# Fitting a minibinder to a bacterial dTTP/UTP pyrophosphatase

A lone phenylalanine in an acidic loop marks this site on a bacterial dTTP/UTP pyrophosphatase, which also takes in nearby helices and strands. Our binder has 64 residues. Every structure here, and every verdict on binding, is computed rather than measured.

Target sequence: MNLNRKLILASNSPRRKELLGKLDVAFEVKLKDVPEDFPDSLRREQVAEYLANRKAEAYLDDLQDEIILTADTIVCLDDLVLNKPANNAEAHHMLQLLSGRMHTVFTGVCLLAKEKKVIFHDATQVYFKSLSEVEISYYVEHYRPYDKAGAYGAQEWMGMIAVERIEGSYFNVMGLPVHAVYQQLLMF

Starting binder: MALTKKQQKELVEFLKERGFYYTFDKDGILKPADPKKERTKESQEASREWYELNPNIFRRRRKQ

Here is the predicted structure of the unmutated complex.
């Protein structure tokens, strides 16, 4: 793909860098600190889209010809939003809640240029087996999943032992729905 | 953020009202009060309900 414009990934996520890089698209990484609070009235995909958009808008005054790509990934257990855990105990609690249940992973994405903005999301249902306390403690202690919504990475040991079924994009679960990003970049 | 001592007490009481007897260990981990028992689907459901009534616990991120 040839965009004829500079693409900037505005994310600190190693997973998003890897995923975007596998599209064979040239990009640079830029970071800004952006508030991550969101209105209590927002639910499910609305949260992910709001946060992706808010991150992108922080760059608007800096843009010339670039396209900014932002993303925000959340895990939802029904209406309960599970973001990144703050510590060991919080990660453990999140995994206790996800154990033996289906949850939905939403990634909101914003593509922003001076003249155009596209906001979209992708949703993937993930089915977890029942987890033992030993499995949860082992994973949290050894993998320290503090940078991941829902306290796990699908590509890590937890995903390998717990994920029984996926309905949707696996890469969306990793943090970037690359199939949708690719399509939106083609149409941009 | 980890649950505060007040929140831990609230969750334990919420579960107790529903017939589930749980406690927090020294590391802040919720476990059945009887160490021979395990989490059940029903107790997980009750815990989820409490978190849905207290949604801000998991919404915030720390950048550090």
């Amino acid at each position: 793909m040839n965009l004829n414009r500079k693409l900037i990934l505005a994310s600190n996520s190693p997973r998003r860098k890897e995923l975007l890089g596998k599209l064979d698209v040239a990009f640079e990484v830029k970071l800004k600190d952006v508030p991550e609070d969101f209105p209590d009235s927002l639910r499910r995909e609305q949260v992910a889209e709001y946060l992706a958009n808010r991150k992108a808008e922080a760059y608007l005054d800096d843009l010339q010809d670039e396209i900014i790509l932002t993303a925000d990934t959340i895990v939802c257990l029904d209406d309960l939003v599970l973001n990144k855990p703050a510590n060991n105990a919080e990660a453990h609690h999140m995994l206790q809640l996800l154990s033996g249940r289906m949850h939905t992973v939403f990634t909101g994405v914003c593509l922003l240029a001076k003249e155009k903005k596209v906001i979209f999301h992708d949703a993937t249902q993930v089915y977890f087996k029942s987890l033992s306390e030993v499995e949860i403690s082992y994973y949290v202690e050894h993998y320290r999943p503090y940078d991941k919504a829902g306290a796990y990475g699908a590509q890590e040991w937890m995903g390998m032992i717990a994920v029984e079924r996926i309905e949707g994009s696996y890469f969306n679960v990793m943090g970037l729905p690359v199939h949708a990003v690719y399509q939106q970049l083609l149409m941009f | 953020m980890a649950l505060t001592k007040k929140q831990q007490k609230e969750l334990v009481e919420f579960l107790k009202e529903r017939g589930f007897y749980y406690t927090f260990d020294k590391d802040g981990i919720l476990k059945p009060a009887d160490p021979k028992k395990e989490r059940t689907k029903e107790s997980q459901e009750a815990s989820r309900e409490w978190y849905e009534l207290n949604p801000n616990i998991f919404r915030r991120r720390r950048k550090q």

Each step mutates the incumbent, the best design so far. Residues belong to the binder unless identified as the target's.

## Step 1

Problem: A colleague expects I29L with R61F to weaken binding. Do the predictions agree?

Solution: Yes, and no reliable complex emerges. Strand residue I29 rests against target A89 and H92, while loop residue R61 forms salt bridges with target E36 and D72. Phenylalanine cannot pair with those acids, a plausible cost, although I29L may share the blame.

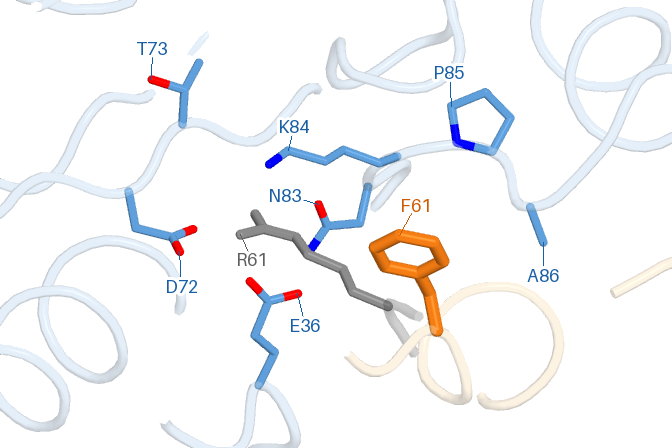
R61F near target E36, D72 and N83, with the old side chain gray, the new one orange and target residues blue. These views use one predicted model apiece and draw its polar contacts as dashes; the text counts only contacts that most of the models share.

## Step 2

Problem: Rate S47A with R60K: helps, hurts or neutral?

Solution: Neutral, by prediction, so the incumbent stays. Position 47, in the second helix, loses its faint contact with target L97. In the loop, K60 keeps the positive charge and gains a backbone hydrogen bond to target N83, while F24 leaves target H93. These small changes may cancel.

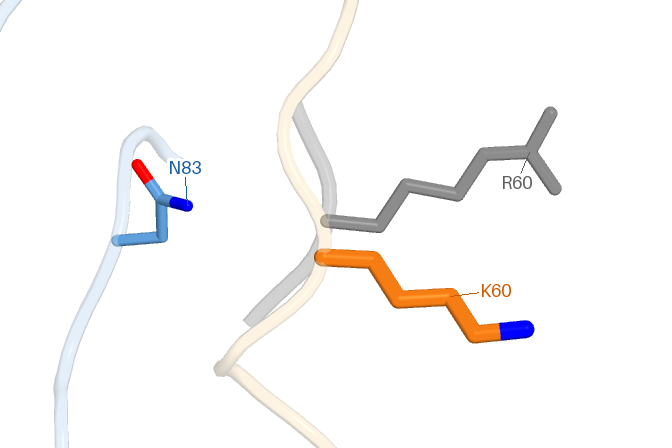
R60K beside target N83.

## Step 3

Problem: If we introduce A2D, R39I and R61Y, should we expect a tighter or a looser hold on the target?

Solution: Looser, the model predicts, with no dependable placement. A2 only skims target N87 and E90, but loop arginines R39 and R61 form salt bridges, to target E133 and to target E36 and D72 respectively. Neutral replacements cannot keep these, though no single mutation is isolated.

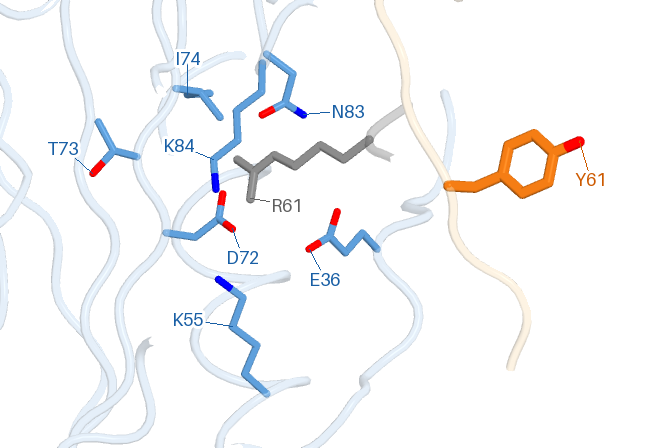
R61Y, laid onto the earlier design's pose, near target E36, D72 and N83.

## Step 4

Problem: Is my colleague right that K41Q, R48A and I57F together bind more poorly?

Solution: No, predicted binding is comparable, and the incumbent remains. In the second helix, A48 gives up arginine's packing against target L77 and R101, but also removes a positive charge beside the latter. Q41 now reaches target R101, and F57, like isoleucine, only brushes target E90. Gains and losses appear to balance.

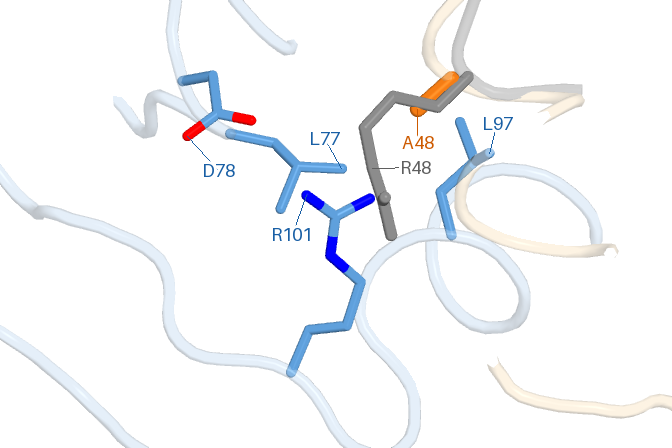
R48A facing target L77, L97 and R101.

## Step 5

Problem: How do L30A, R39P and S47L rate together?

Solution: They help predicted binding, and this becomes the incumbent. L47 settles against target L97, which serine hardly reached, and A30 adds a backbone hydrogen bond to target H93 alongside the one to target Q96. P39 sacrifices the salt bridge to target E133. The new leucine pairing may compensate, but credit belongs to the trio.

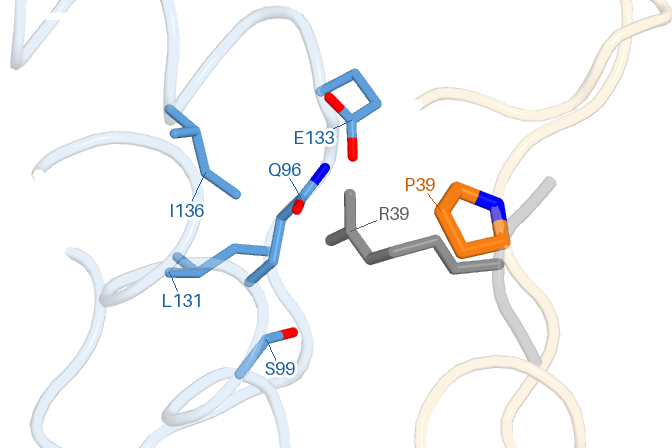
R39P near target Q96, L131 and E133.

## Step 6

Problem: Suppose we make K31E and N56K. Better or worse?

Solution: Worse, as computed. Loop residue K56 gains a salt bridge to target D40, while strand position 31 loses its slight contact with target E133. Putting an acid near that glutamate may be unfavorable. A new salt bridge does not guarantee a better design.

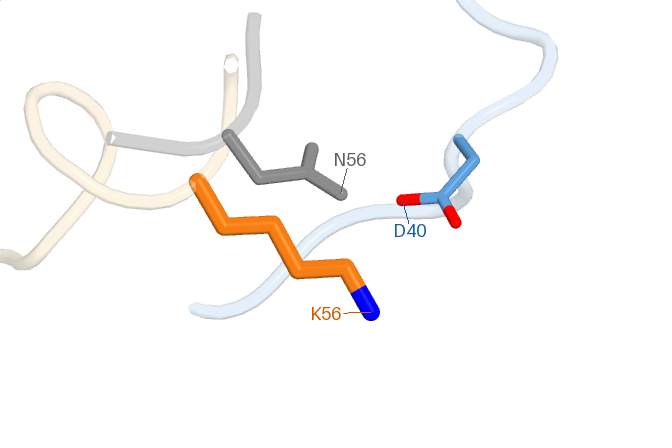
N56K beside target D40.

## Step 7

Problem: My colleague thinks K31Y, L47Y and R60Y will lower affinity. What is your opinion?

Solution: The prediction sides with your colleague and leaves the binder's position uncertain. K31 and R60 were marginal contacts, whereas L47 lay against target L97. Tyrosine may fit poorly there, but any of these rings could be responsible.

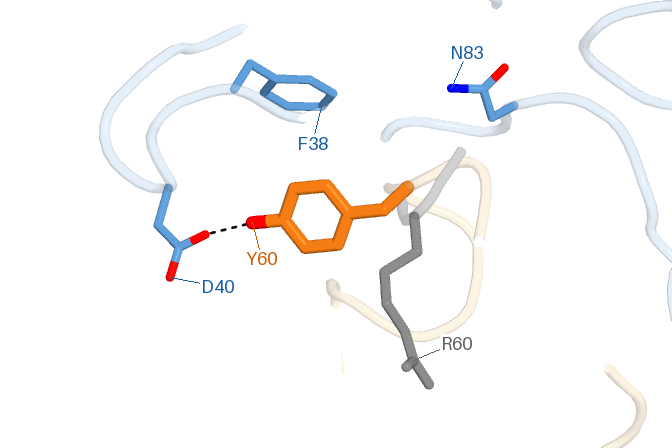
R60Y near target F38, D40 and N83.

## Step 8

Problem: Do M1Y and I29M help, hurt or do neither?

Solution: They are predicted to hurt, and the complex cannot be placed with confidence. M1 only grazes target A86, N87 and E90, while I29 sits against target A89 and H92. Its branched shape may matter, as step 1 also suggests, but it is never mutated alone.

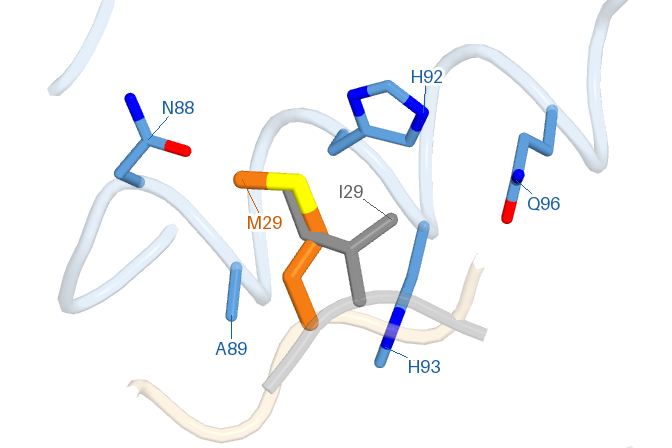
I29M near target A89, H92 and H93.

## Step 9

Problem: Hypothetically, would A30V with R59L strengthen or weaken binding?

Solution: Predicted binding is far weaker, with no trustworthy pose. Loop residue R59 lies along target F38 and D40 and hydrogen-bonds to the backbone of target P39, which a leucine side chain cannot do. Branched valine might also disturb the backbone bonds at position 30.

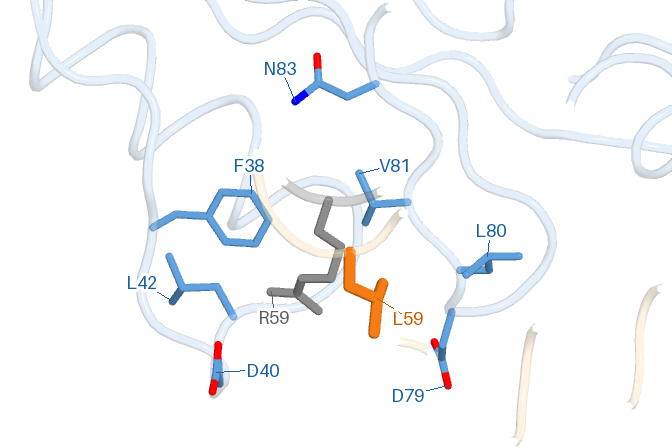
R59L near target F38, D40 and L42.

## Step 10

Problem: Does F58L with R62K bind more poorly, as my colleague believes?

Solution: No, the two designs are expected to bind similarly, and we keep the incumbent. Loop residue L58 loses target L97 but retains target L82, E90 and M94 and a backbone bond to target N83. A smaller hydrophobic group seems adequate here. Position 62 stays peripheral.

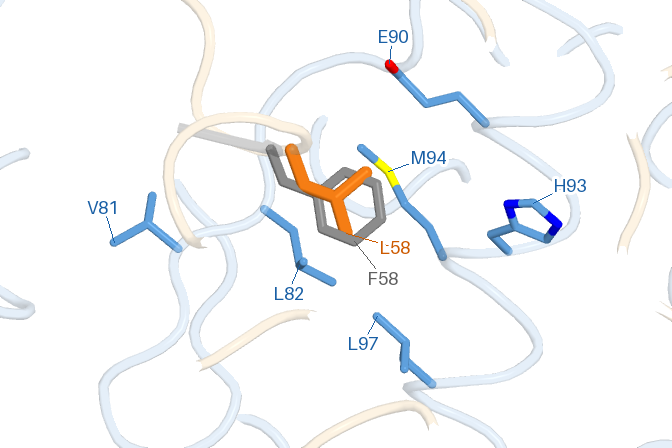
F58L among target L82, M94 and L97.

## Step 11

Problem: Give a rating for A30L, L47I and R60K.

Solution: The set hurts in the model. L30 keeps the backbone bond to target H93 but loses that to target Q96, and I47 scarcely reaches target L97. K60 is as marginal as arginine was. Weakening two contacts made by the step 5 design probably explains the decline.

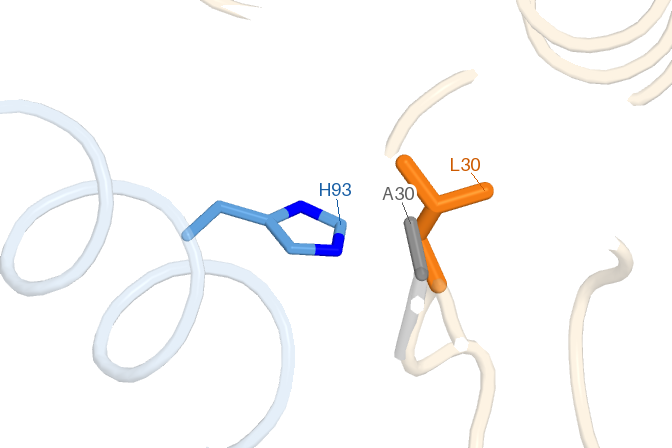
A30L beside target H93.

## Step 12

Problem: Would R48W, R60N and R61N leave the binder better or worse?

Solution: Worse, by calculation. W48 spreads over target L77, D78, L97 and R101, and N60 makes only glancing contacts. N61 hydrogen-bonds to target K84 and E90, whereas R61 has no stable partner in this incumbent. These added contacts do not explain the loss, though shedding positive charge near an acidic surface might.

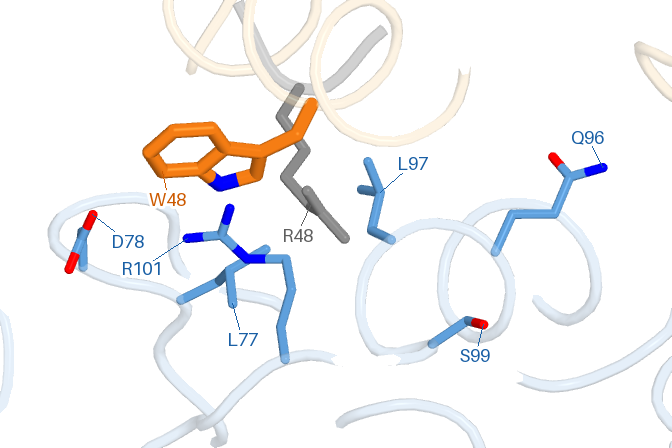
R48W against target L77, D78, L97 and R101.

## Step 13

Problem: A colleague suspects that F24Q with R48W weakens binding. Is that so?

Solution: Yes, according to the prediction. Strand position 24 loses its light touch on target H93. W48 lies against target L97 and R101, and the salt bridge from E45 to target R101 disappears. Both tryptophan variants fare worse, suggesting that bulk is unhelpful here, though neither isolates it.

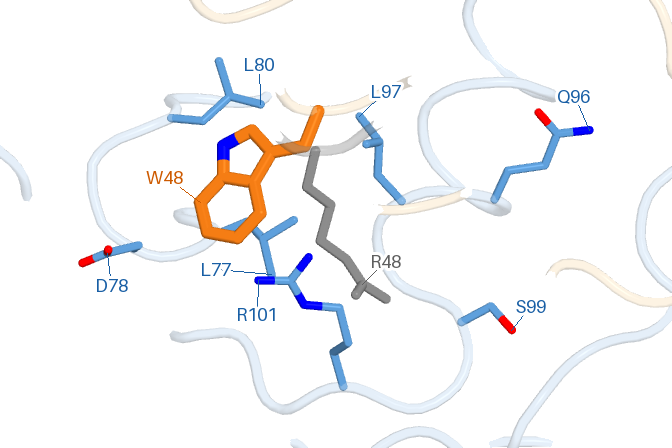
R48W near target L77, L97 and R101.

## Step 14

Problem: Rate E38A, R59M and R62H as a set.

Solution: They hurt predicted binding greatly, leaving no credible pose. Loop residue E38 touched target S132 and hydrogen-bonded to the backbone of target E133, while R62 contributed little contact. Methionine offers much of R59's length without its hydrogen-bond donors, a likely but unseparated cause.

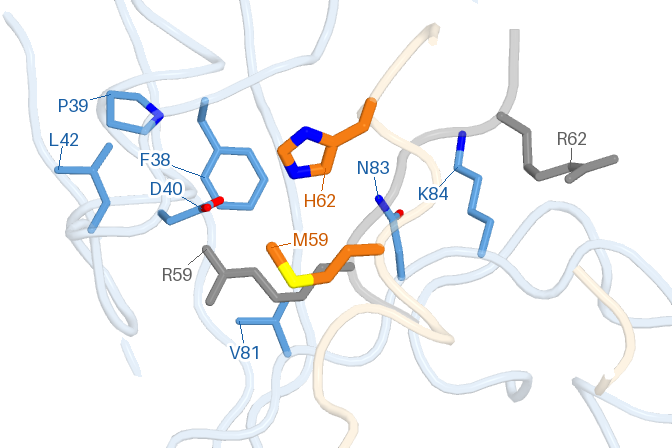
R59M and R62H near target F38, P39, D40 and N83.

## Step 15

Problem: What about Q44R with R60K: better or worse?

Solution: Far better in the model, giving a new incumbent. From the second helix, Q44 only brushed target Q96 and S99. R44 hydrogen-bonds to target S99 and the backbone of target L131, and forms a salt bridge with target E133, recovering partners lost with R39. K60 remains marginal, so R44's reach and charge probably drive the gain.

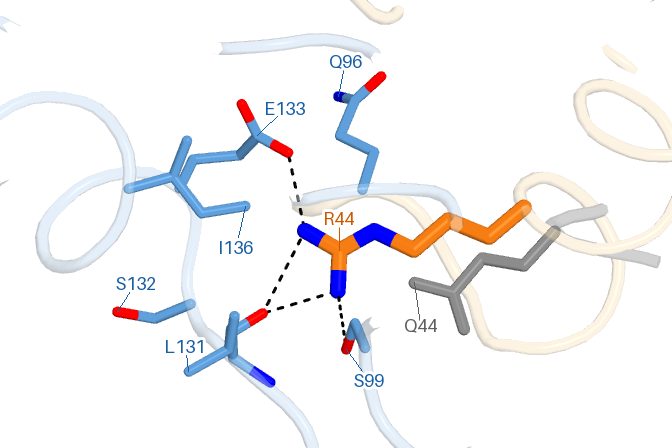
Q44R among target S99, L131 and E133.

## Step 16

Problem: My colleague expects weaker binding from A30L with R59N. Do you agree?

Solution: Yes, predicted binding falls sharply. L30 preserves alanine's contacts with target H93. The shorter N59 reaches target F38 but loses arginine's hydrogen bonds to the backbone of target P39, D40 and L42, and F58 loses its backbone bond to target N83. Position 59 seems to need length as well as polarity.

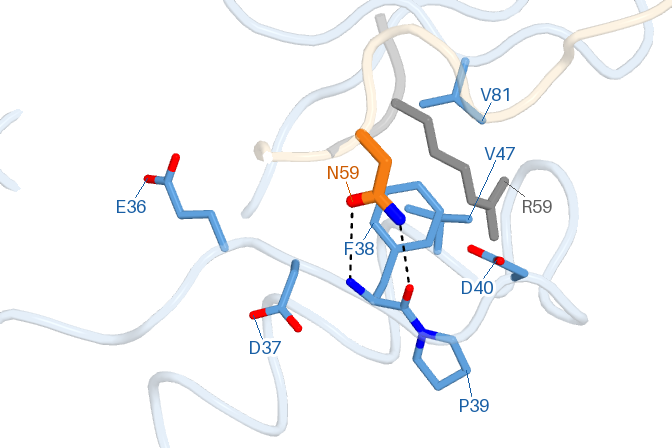
R59N near target F38, P39 and D40.

## Step 17

Problem: Are E52M and R62K helpful, harmful or neutral?

Solution: Helpful, by prediction, and both are kept. In the second helix, E52 placed a negative charge near target D78. Methionine removes that pairing and nestles against target L77, D78 and L80. K62 newly contacts target A86. Trading repulsion for hydrophobic packing is the likeliest benefit, although lysine may contribute.

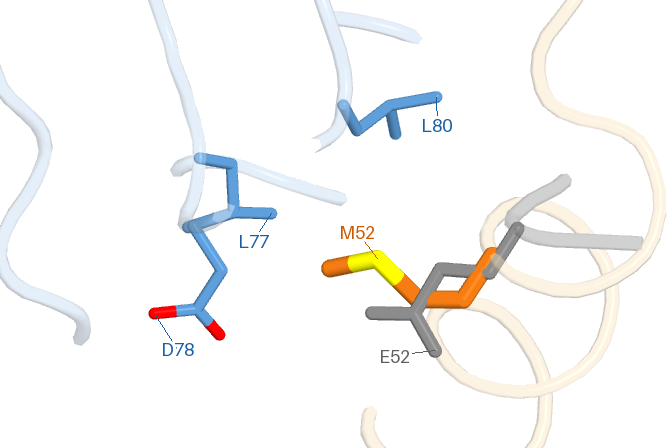
E52M against target L77, D78 and L80.

## What this target wants

The best design comes from step 17 and carries L30A, R39P, Q44R, S47L, E52M, R60K and R62K. It has a confidently modelled interface and is predicted to bind far better than the start.

Final binder: MALTKKQQKELVEFLKERGFYYTFDKDGIAKPADPKKEPTKESREALREWYMLNPNIFRKRKKQ

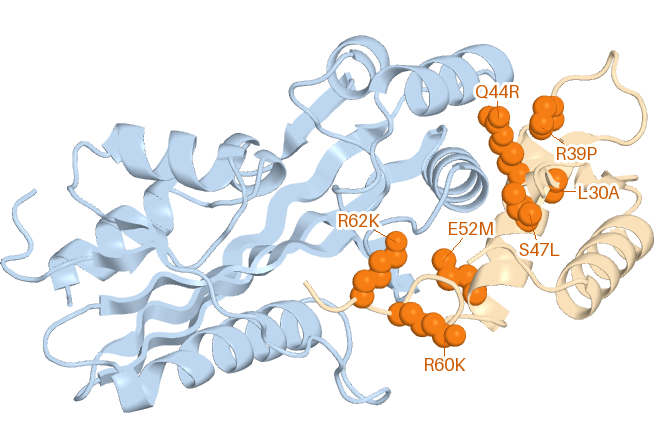
The final complex, with the target pale blue, the binder pale orange and side chains that differ from the start as orange spheres.

The predictions favor long, positive hydrogen-bond donors facing the target's acidic loops: R59 along target F38 to L42, R44 at target S99, L131 and E133, and R61 near target E36 and D72. Every variant replacing R59 fares far worse, although each carries other mutations.

Between these, they favor hydrophobic side chains: L47 against target L97, M52 against target L77 and L80, and phenylalanine or leucine at 58 against target L82 and M94. I29 and a small A30 suit the target helix bearing A89, H92 and H93, while E45 pairs with target R101.

They argue against removing R59 or R61, enlarging A30, and placing tyrosine at 47, tryptophan at 48 or an acid at 31 or 52. Because the mutations come in groups, each of these preferences is an inference.